# Nanobody edits against a Nitrosomonas phage tail assembly chaperone

The target was a phage tail assembly chaperone from Nitrosomonas, possibly a single domain of it. The binder was a 120-residue nanobody.

Target sequence: MFKIEQQKTVIWPVPVSIPRDGGRITRSTFDAEFELLPQNEFTAIYQQDGGNDEDLLRRVLVGWQGVADPDGDPFDYSEERRELLIGIPYVRTALVSAYLDCSFGKAAARKN

Starting nanobody: EVQLVESGGGLVQPGGSLRLSCAASGFTFSLNTMAWFRQAPGKEREFVAESDDDGDVRYGASVVGRFTMSRDDSKNTVYLQMNSLRAEDTAVYYCAAPRATVGGGRAYYWGQGTLVTVSS

The predicted pose of the binder on its target:
């Protein structure tokens, strides 16, 4: 039975490209929990005055696993910690790209 | 939980060869950089090789030309083929995966290691 799901969350891998000395890039993944938006809600976020990628992530990023702080200890999800994470440009870029893959490309092509 | 399990270490004569394996679980392996490090007694951990998610590999200067790293994403496994082994290659070899970190720290998941001894 196929069923259209609204207000569902998806656990999705987020590959982060971490800059290293000498112009190297390393990839680290963590799992994000995304709430998938209908198209009209997605569009509305960017139509606000000053609407941006951080506003998207504040709406859709509702959990994660596998993120560490600089000391290597777990950096568990909270709304305060979400603000820290999405404030890092290469993390924010990775999260938005992963959400779009999940919402509009890869996941839609696979199931639903 | 992330797990990295190395195998294939052992005793080998100089000039010999060994192949190490590392089975990984608990993360999306195909999207992650994977690495090998080693630590000889009394020394700091030394970079050996790393493979990005596209399979491009770079090597530490002490092993380039002698060691070959590869990955098999279908098995969540990386390999280290070690040829022309020397006494100086004696070390515990560690499989490593960089962790996602906030604030730019360098953190890895580490395996338990596998001992390679190169001795006459």
């Amino acid at each position: 039975m196929f069923k259209i799901e609204q207000q569902k969350t998806v656990i999705w891998p987020v590959p982060v490209s971490i800059p290293r000395d000498g112009g190297r890039i390393t990839r680290s993944t963590f799992d994000a929990e995304f709430e998938l938006l209908p198209q009209n809600e997605f569009t509305a976020i960017y139509q606000q005055d000053g609407g941006n990628d951080e506003d998207l992530l504040r709406r859709v990023l509702v959990g994660w696993q596998g993120v560490a702080d600089p000391d290597g200890d777990p950096f568990d999800y909270s709304e305060e910690r979400r603000e820290l994470l999405i404030g890092i440009p290469y993390v924010r870029t990775a999260l938005v790209s992963a959400y779009l893959d999940c919402s509009f490309g890869k996941a839609a092509a696979r199931k639903n | 939980e992330v797990q990295l399990v190395e195998s294939g270490g052992g005793l080998v004569q100089p000039g010999g060869s060994l192949r190490l394996s590392c089975a990984a679980s608990g993360f999306t392996f195909s999207l992650n950089t994977m690495a090998w490090f080693r630590q000889a007694p009394g020394k700091e951990r030394e970079f050996v090789a790393e493979s990005d998610d596209d399979g491009d590999v770079r090597y530490g200067a002490s092993v380039v030309g002698r060691f070959t790293m590869s990955r098999d994403d279908s098995k969540n496994t990386v390999y280290l083929q070690m040829n022309s082994l020397r006494a100086e290659d004696t070390a515990v070899y560690y499989c490593a995966a960089p962790r996602a970190t906030v604030g730019g720290g360098r953190a890895y998941y580490w395996g338990q290691g596998t001992l390679v001894t190169v001795s006459s």

The target's site comprised strand residues between Pro13 and Phe30, a loop from Gly66 to Phe75, residues around Leu85 and Val91, and the C-terminal tail. Numbering runs sequentially along each chain, not by an antibody scheme.

All structures and effects on binding described here came from a prediction model, not from laboratory tests. Each mutant carried edits to the nanobody and was compared with the parent, the best design up to that point.

Mutant 1. For threonine 33 to phenylalanine in CDR1 with arginine 99 to histidine in CDR3, the model expected binding to fall. Thr33 had hydrogen-bonded to the backbone of target Arg27, and Arg99 to target Ser28 and Gly72. The mutant could not be placed reliably, and neither edit could be blamed alone.

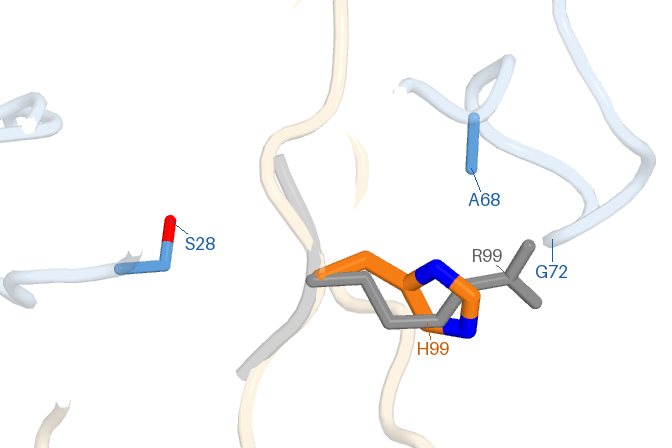
Arginine 99 to histidine near target Ser28, Ala68 and Gly72, with the old side chain gray, the new one orange and target residues blue. Only one of the repeated predictions is pictured each time, with dashes for its possible hydrogen bonds; the discussion ignores those that don't recur across predictions.

Mutant 2. Carrying arginine 99 to tyrosine, the binder was predicted to interact far more weakly than the parent. No dependable pose emerged. A rigid ring may be a poor substitute for the flexible, positive side chain that reached the backbone of target Gly72.

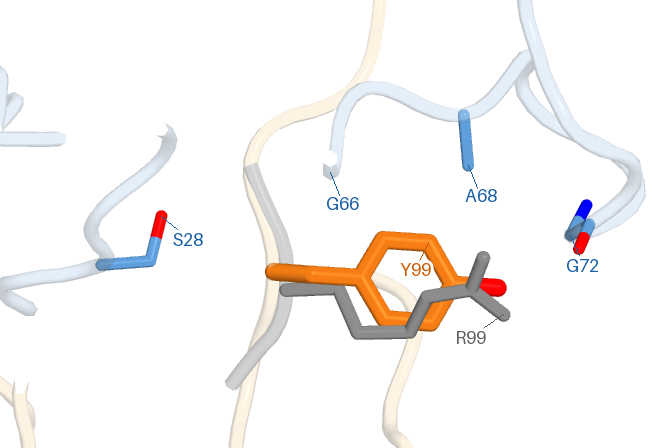
Arginine 99 to tyrosine near target Ser28, Gly66, Ala68 and Gly72.

Mutant 3. The valine 102 to isoleucine mutant, edited in CDR3, was computed to bind about as strongly as the parent. Isoleucine kept the backbone bond to target Ala68 and the packing against Asp69, Phe75 and Leu85, and also reached Leu84 and Ile88. The patch apparently accepted a larger side chain without rewarding it.

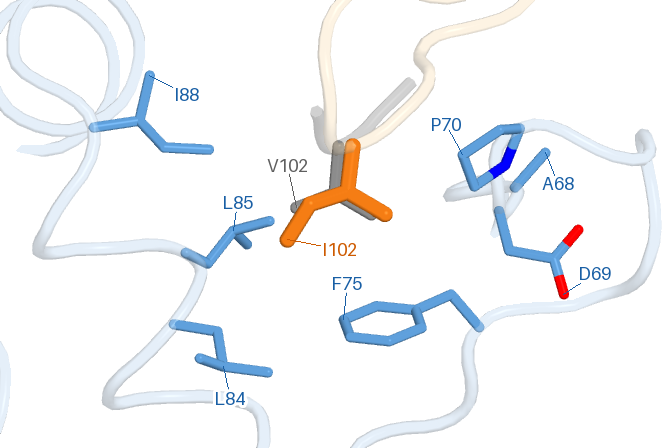
Valine 102 to isoleucine among target Ala68, Phe75, Leu84, Leu85 and Ile88.

Mutant 4. Arginine 106 to isoleucine, also in CDR3, left predicted binding about the same. Arginine had formed a salt bridge with target Asp21 but sat near the like charges of Arg20 and Arg24. Isoleucine instead packed against target Ile18 and Arg20, so losing both attraction and repulsion may have been an even trade.

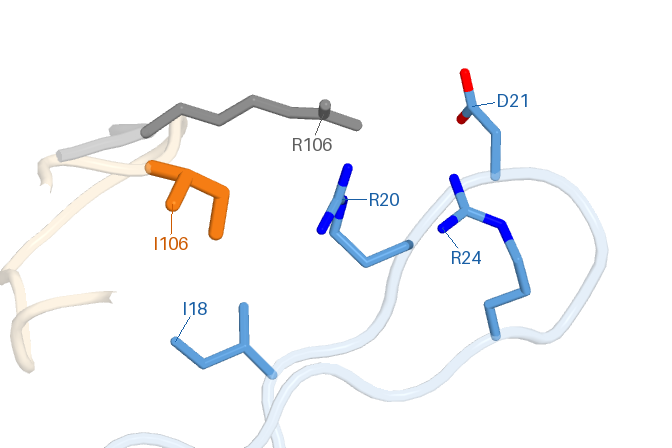
Arginine 106 to isoleucine near target Ile18, Arg20, Asp21 and Arg24.

Mutant 5. Threonine 33 to lysine greatly destabilized the modelled complex. The model found no trustworthy arrangement for this mutant. Since threonine had bonded to target Arg27, lysine plausibly brought an unwelcome positive charge next to that arginine.

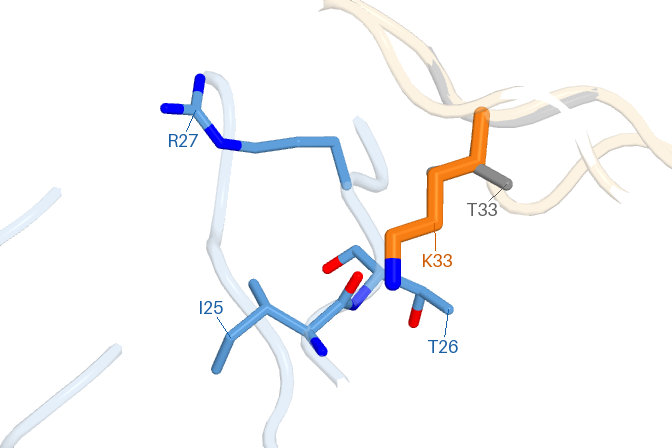
Threonine 33 to lysine, laid onto the parent's pose, beside target Ile25, Thr26 and Arg27.

Mutant 6. With asparagine 32 to leucine in CDR1 and aspartate 53 to methionine in CDR2, the binder ranked below the parent in predicted binding. Asn32 had hydrogen-bonded to target Thr29, and Asp53 had formed a salt bridge with target Arg27. Neither nonpolar side chain could do the same, but the pose was uncertain and their effects were inseparable.

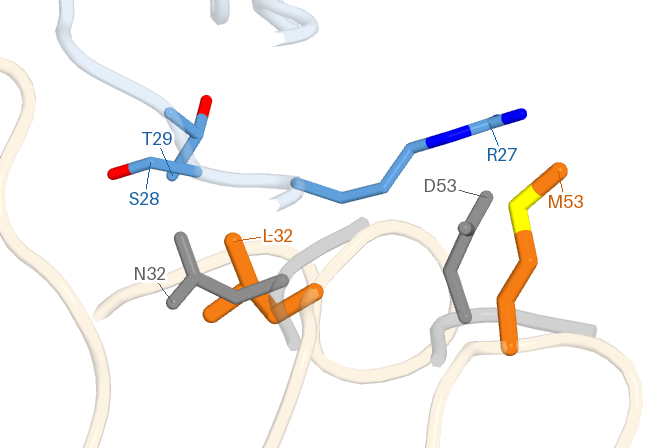
Asparagine 32 to leucine and aspartate 53 to methionine near target Arg27, Ser28 and Thr29.

Mutant 7. For leucine 31 to glycine in CDR1, binding was expected to fall. Leucine had rested against target Pro13, Pro15 and Thr29. The mutant's placement was unresolved, but removing the side chain presumably gave up that nonpolar packing and may have loosened the loop.

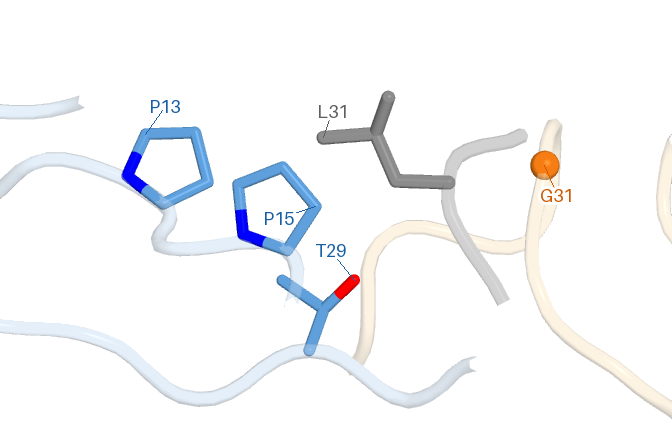
Leucine 31 to glycine near target Pro13, Pro15 and Thr29.

Mutant 8. Carrying threonine 33 to aspartate, the binder formed a stronger predicted interaction and became the parent. Aspartate kept the bonds to the backbone of target Arg27 and added packing against Thr26 and Arg27. No salt bridge appeared, but a negative charge probably suited this arginine-rich strand, consistent with the lysine result.

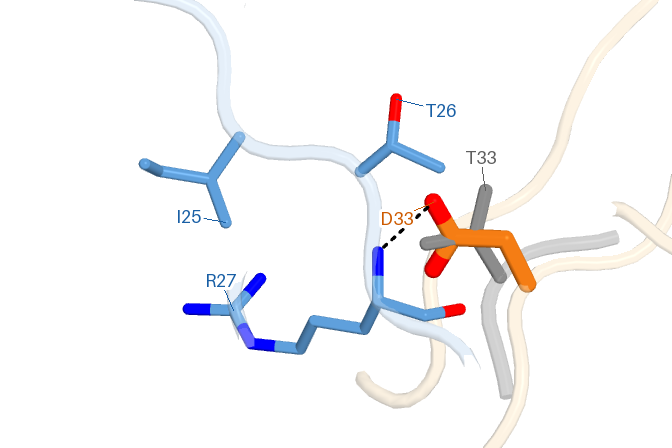
Threonine 33 to aspartate beside target Ile25, Thr26 and Arg27.

Mutant 9. The mutant combining serine 30 to aspartate in CDR1 with arginine 99 to tyrosine was computed to bind far less strongly than the parent. It had no reliable pose. Ser30 had only grazed target Ala109, whereas Arg99 had engaged target Ser28, Ala68 and Gly72. Given mutant 2, tyrosine could have accounted for the loss.

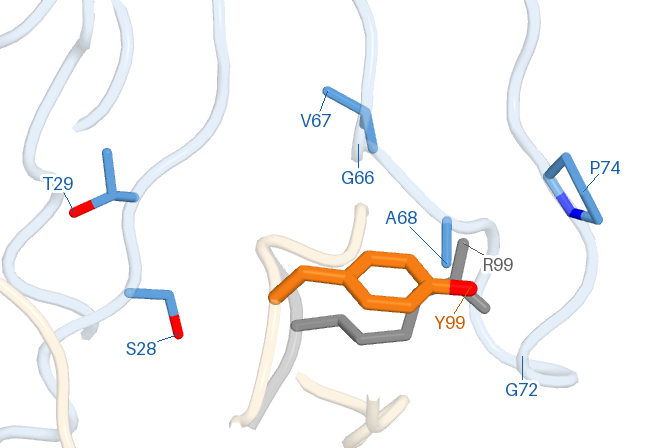
Arginine 99 to tyrosine near target Ser28, Ala68, Gly72 and Pro74.

Mutant 10. Arginine 99 to lysine with alanine 100 to phenylalanine improved predicted binding, and both edits were carried forward. Lysine kept the bond to target Gly72 but let go of Ser28 and Ala68. Alanine had packed only against target Phe30, while phenylalanine also reached Val16, Ile18, Val67 and Val91 and retained the backbone bond to Ala68. Filling this hydrophobic pocket was an attractive explanation, although neither edit was tested alone.

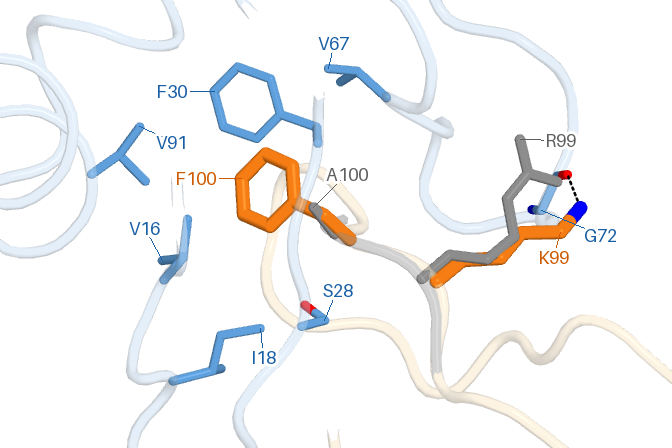
Alanine 100 to phenylalanine and arginine 99 to lysine among target Val16, Ile18, Phe30, Val67, Gly72 and Val91.

Mutant 11. Threonine 28 to asparagine in CDR1 with aspartate 52 to phenylalanine in CDR2 left the modelled complex about as stable as before. Asn28 still touched target Pro13 and added a hydrogen bond to the backbone of Ala109. Phe52 lay against target Arg24, where aspartate had made no lasting contact. Binder Asp56 gained a salt bridge with target Arg24 while binder Asp53 lost its own with Arg27, so gains and losses may have cancelled.

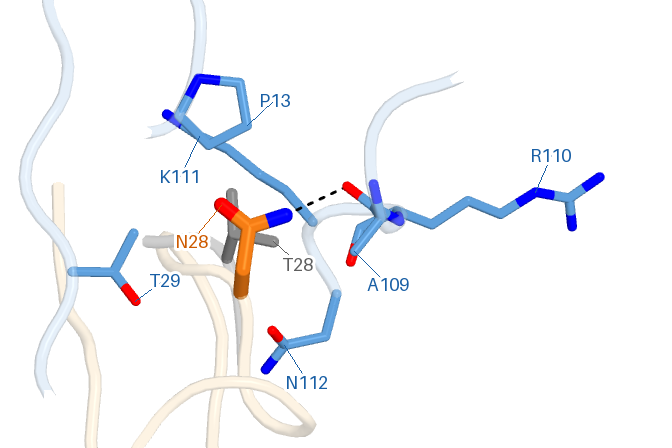
Threonine 28 to asparagine near target Pro13, Thr29 and Ala109.

Mutant 12. With asparagine 32 to tyrosine, the binder ranked far below the parent in predicted binding. Tyrosine hydrogen-bonded to target Asp31 but lost asparagine's bond to the backbone of Thr29. The pose shifted, and binder Asp33 lost its bonds to target Arg27. The ring seemed too bulky for this close approach to the strand.

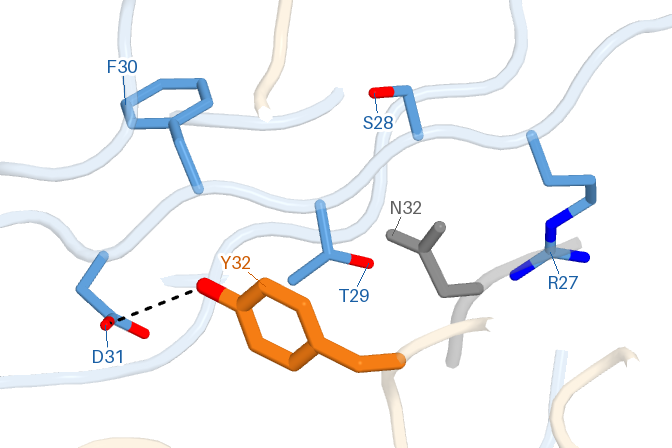
Asparagine 32 to tyrosine beside target Arg27, Ser28, Thr29 and Asp31.

Mutant 13. For glycine 103 to phenylalanine with glycine 105 to arginine, both in CDR3, the model expected binding to fall. Phe103 made new contacts with target Pro70 and Ile88, and Arg105 traded a backbone bond to target Arg20 for a salt bridge with Asp71. These added contacts did not explain the decline; perhaps the loop needed glycine's conformational freedom.

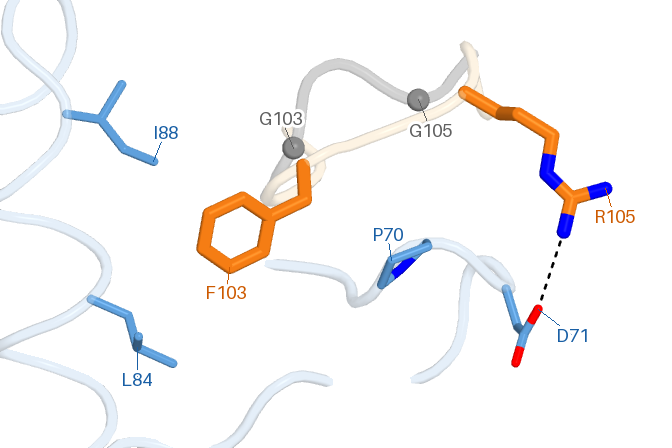
Glycine 105 to arginine and glycine 103 to phenylalanine near target Pro70, Asp71, Leu84 and Ile88.

Mutant 14. Carrying threonine 28 to asparagine and aspartate 53 to arginine, the binder formed a weaker predicted interaction than the parent. Position 28 still touched target Pro13, but position 53 exchanged its salt bridge with target Arg27 for a like-charge contact. Repulsion was the likelier cause, though that edit was not isolated.

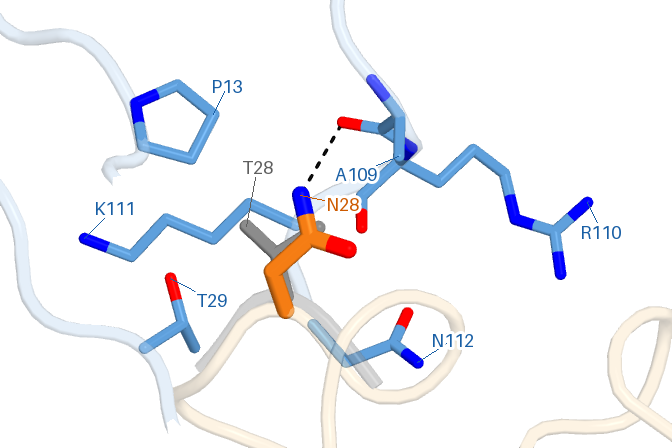
Threonine 28 to asparagine near target Pro13, Ala109 and Arg110.

Mutant 15. The aspartate 33 to proline mutant was computed to bind less strongly than the parent. Proline still touched target Arg27 but lost the hydrogen bonds to it and the packing against Thr26. It has neither a backbone NH nor a negative charge, and either absence could have mattered.

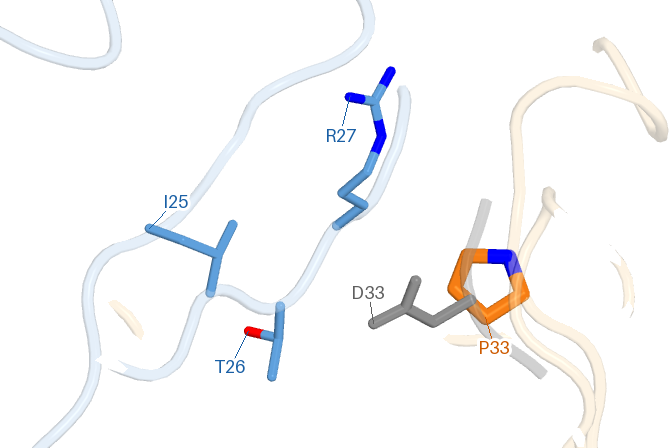
Aspartate 33 to proline beside target Ile25, Thr26 and Arg27.

Mutant 16. Aspartate 52 to phenylalanine, on its own, left predicted binding about the same. The ring added packing against target Arg24 and Ile25. Target Arg27 switched its salt bridge from binder Asp53 to Asp33, and binder Gly105 lost its bond to target Arg20. The interface apparently rearranged without net benefit.

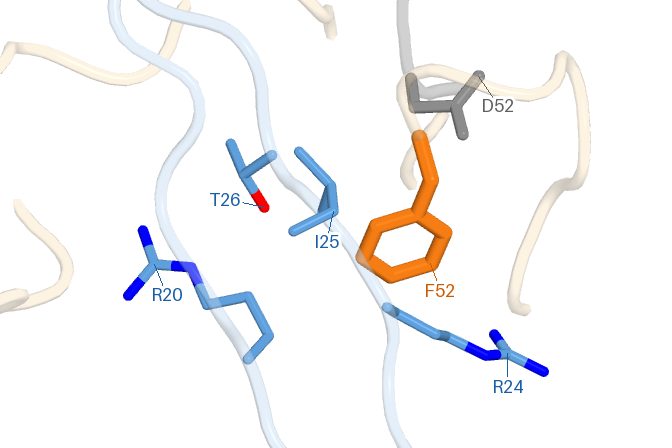
Aspartate 52 to phenylalanine, with the old binder laid onto the new pose, near target Arg20, Arg24, Ile25 and Thr26.

Mutant 17. Valine 102 to aspartate greatly destabilized the modelled complex. The backbone bond to target Ala68 and the contact with Phe75 survived, but this residue no longer packed against Leu85. Placing a carboxylate in a hydrophobic patch, close to target Asp69, was probably costly.

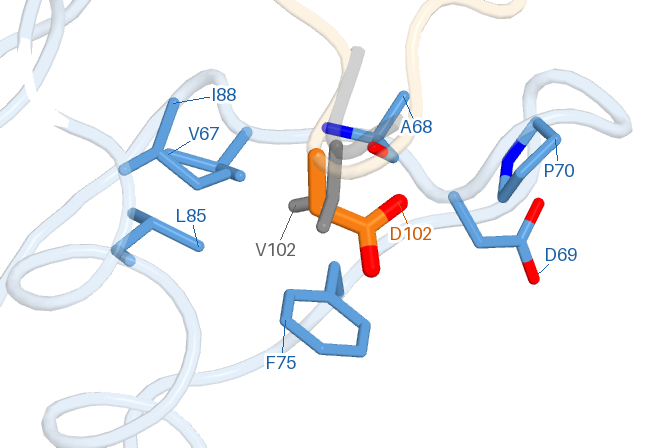
Valine 102 to aspartate among target Ala68, Asp69, Phe75 and Leu85.

Mutant 18. With leucine 31 to tryptophan and glycine 104 to tyrosine, the binder ranked below the parent in predicted binding. Tryptophan kept target Pro13 and Pro15 and exchanged Arg110 for Thr29 and Ala109. Tyr104 made no lasting contact, and binder positions 104 and 105 both lost their backbone bonds to target Arg20. Disturbing the glycine stretch may have mattered, but tryptophan could also have contributed.

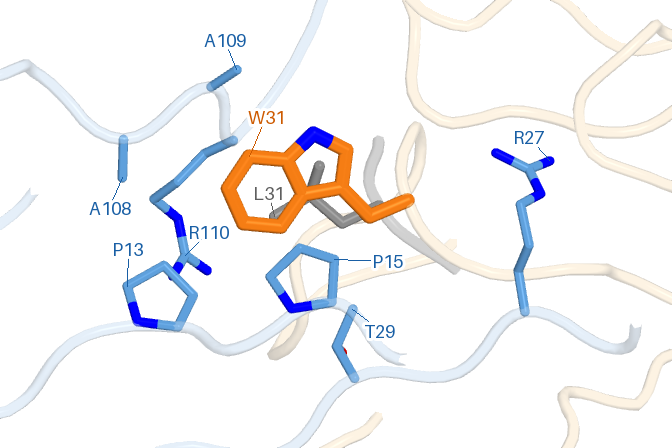
Leucine 31 to tryptophan near target Pro13, Pro15, Thr29, Ala109 and Arg110.

Mutant 19. For valine 102 to isoleucine, now on the current parent, the model expected binding to hold. Isoleucine kept valine's contacts and added target Asp69, Leu84 and Ile88. As in mutant 3, broader packing brought no clear gain.

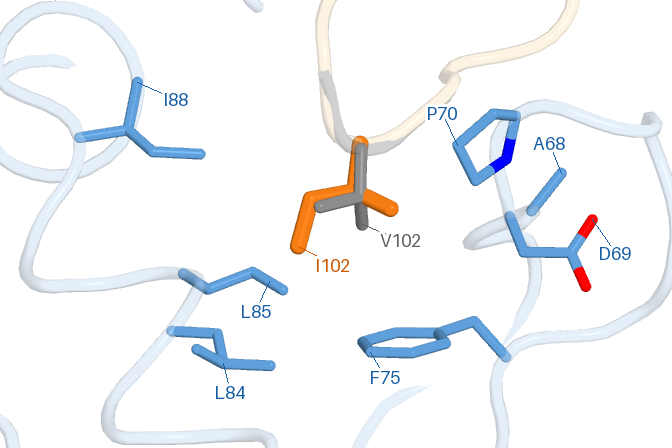
Valine 102 to isoleucine among target Asp69, Phe75, Leu84, Leu85 and Ile88.

The best design overall was mutant 10, carrying threonine 33 to aspartate, arginine 99 to lysine and alanine 100 to phenylalanine. Its predicted binding was far better than that of the starting nanobody, although confidence in its interface was only moderate.

Final nanobody: EVQLVESGGGLVQPGGSLRLSCAASGFTFSLNDMAWFRQAPGKEREFVAESDDDGDVRYGASVVGRFTMSRDDSKNTVYLQMNSLRAEDTAVYYCAAPKFTVGGGRAYYWGQGTLVTVSS

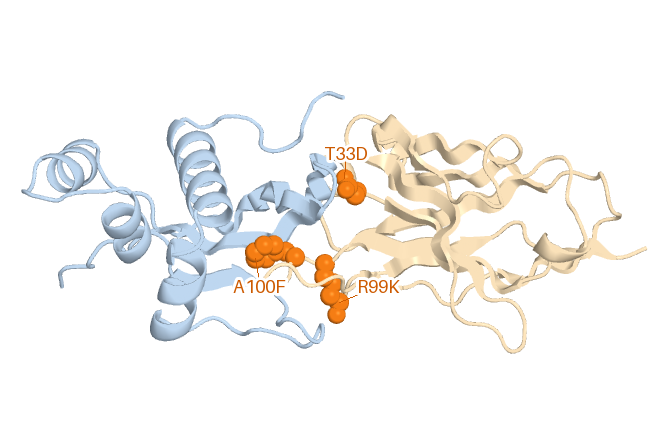
The final complex, with the target pale blue, the binder pale orange and side chains that differ from the start as orange spheres.

The predictions favored a binder that gripped the target's strand with CDR1 and its hydrophobic surface with CDR3. Along the strand, they favored binder Leu31 against target Pro13 and Pro15, a compact polar Asn32 bonding to target Thr29, and acidic residues at binder positions 33 and 53 near target Arg27.

In CDR3, they favored a flexible, positive residue at 99 reaching target Gly72, together with phenylalanine at 100 in the pocket around target Phe30. Valine or isoleucine suited position 102, against target Phe75 and Leu85. Binder positions 100 and 102 also made backbone bonds to target Ala68, and the glycines at 103 to 105 seemed worth keeping, with 104 and 105 bonding to target Arg20. Binder positions 52 and 106 tolerated hydrophobic replacements without benefit.

The predictions argued against positive charge facing target Arg27 and, on the binder, against glycine at 31, tyrosine at 32, proline at 33, rings at 99, negative charge at 102 and, less certainly, bulky side chains in the glycine stretch.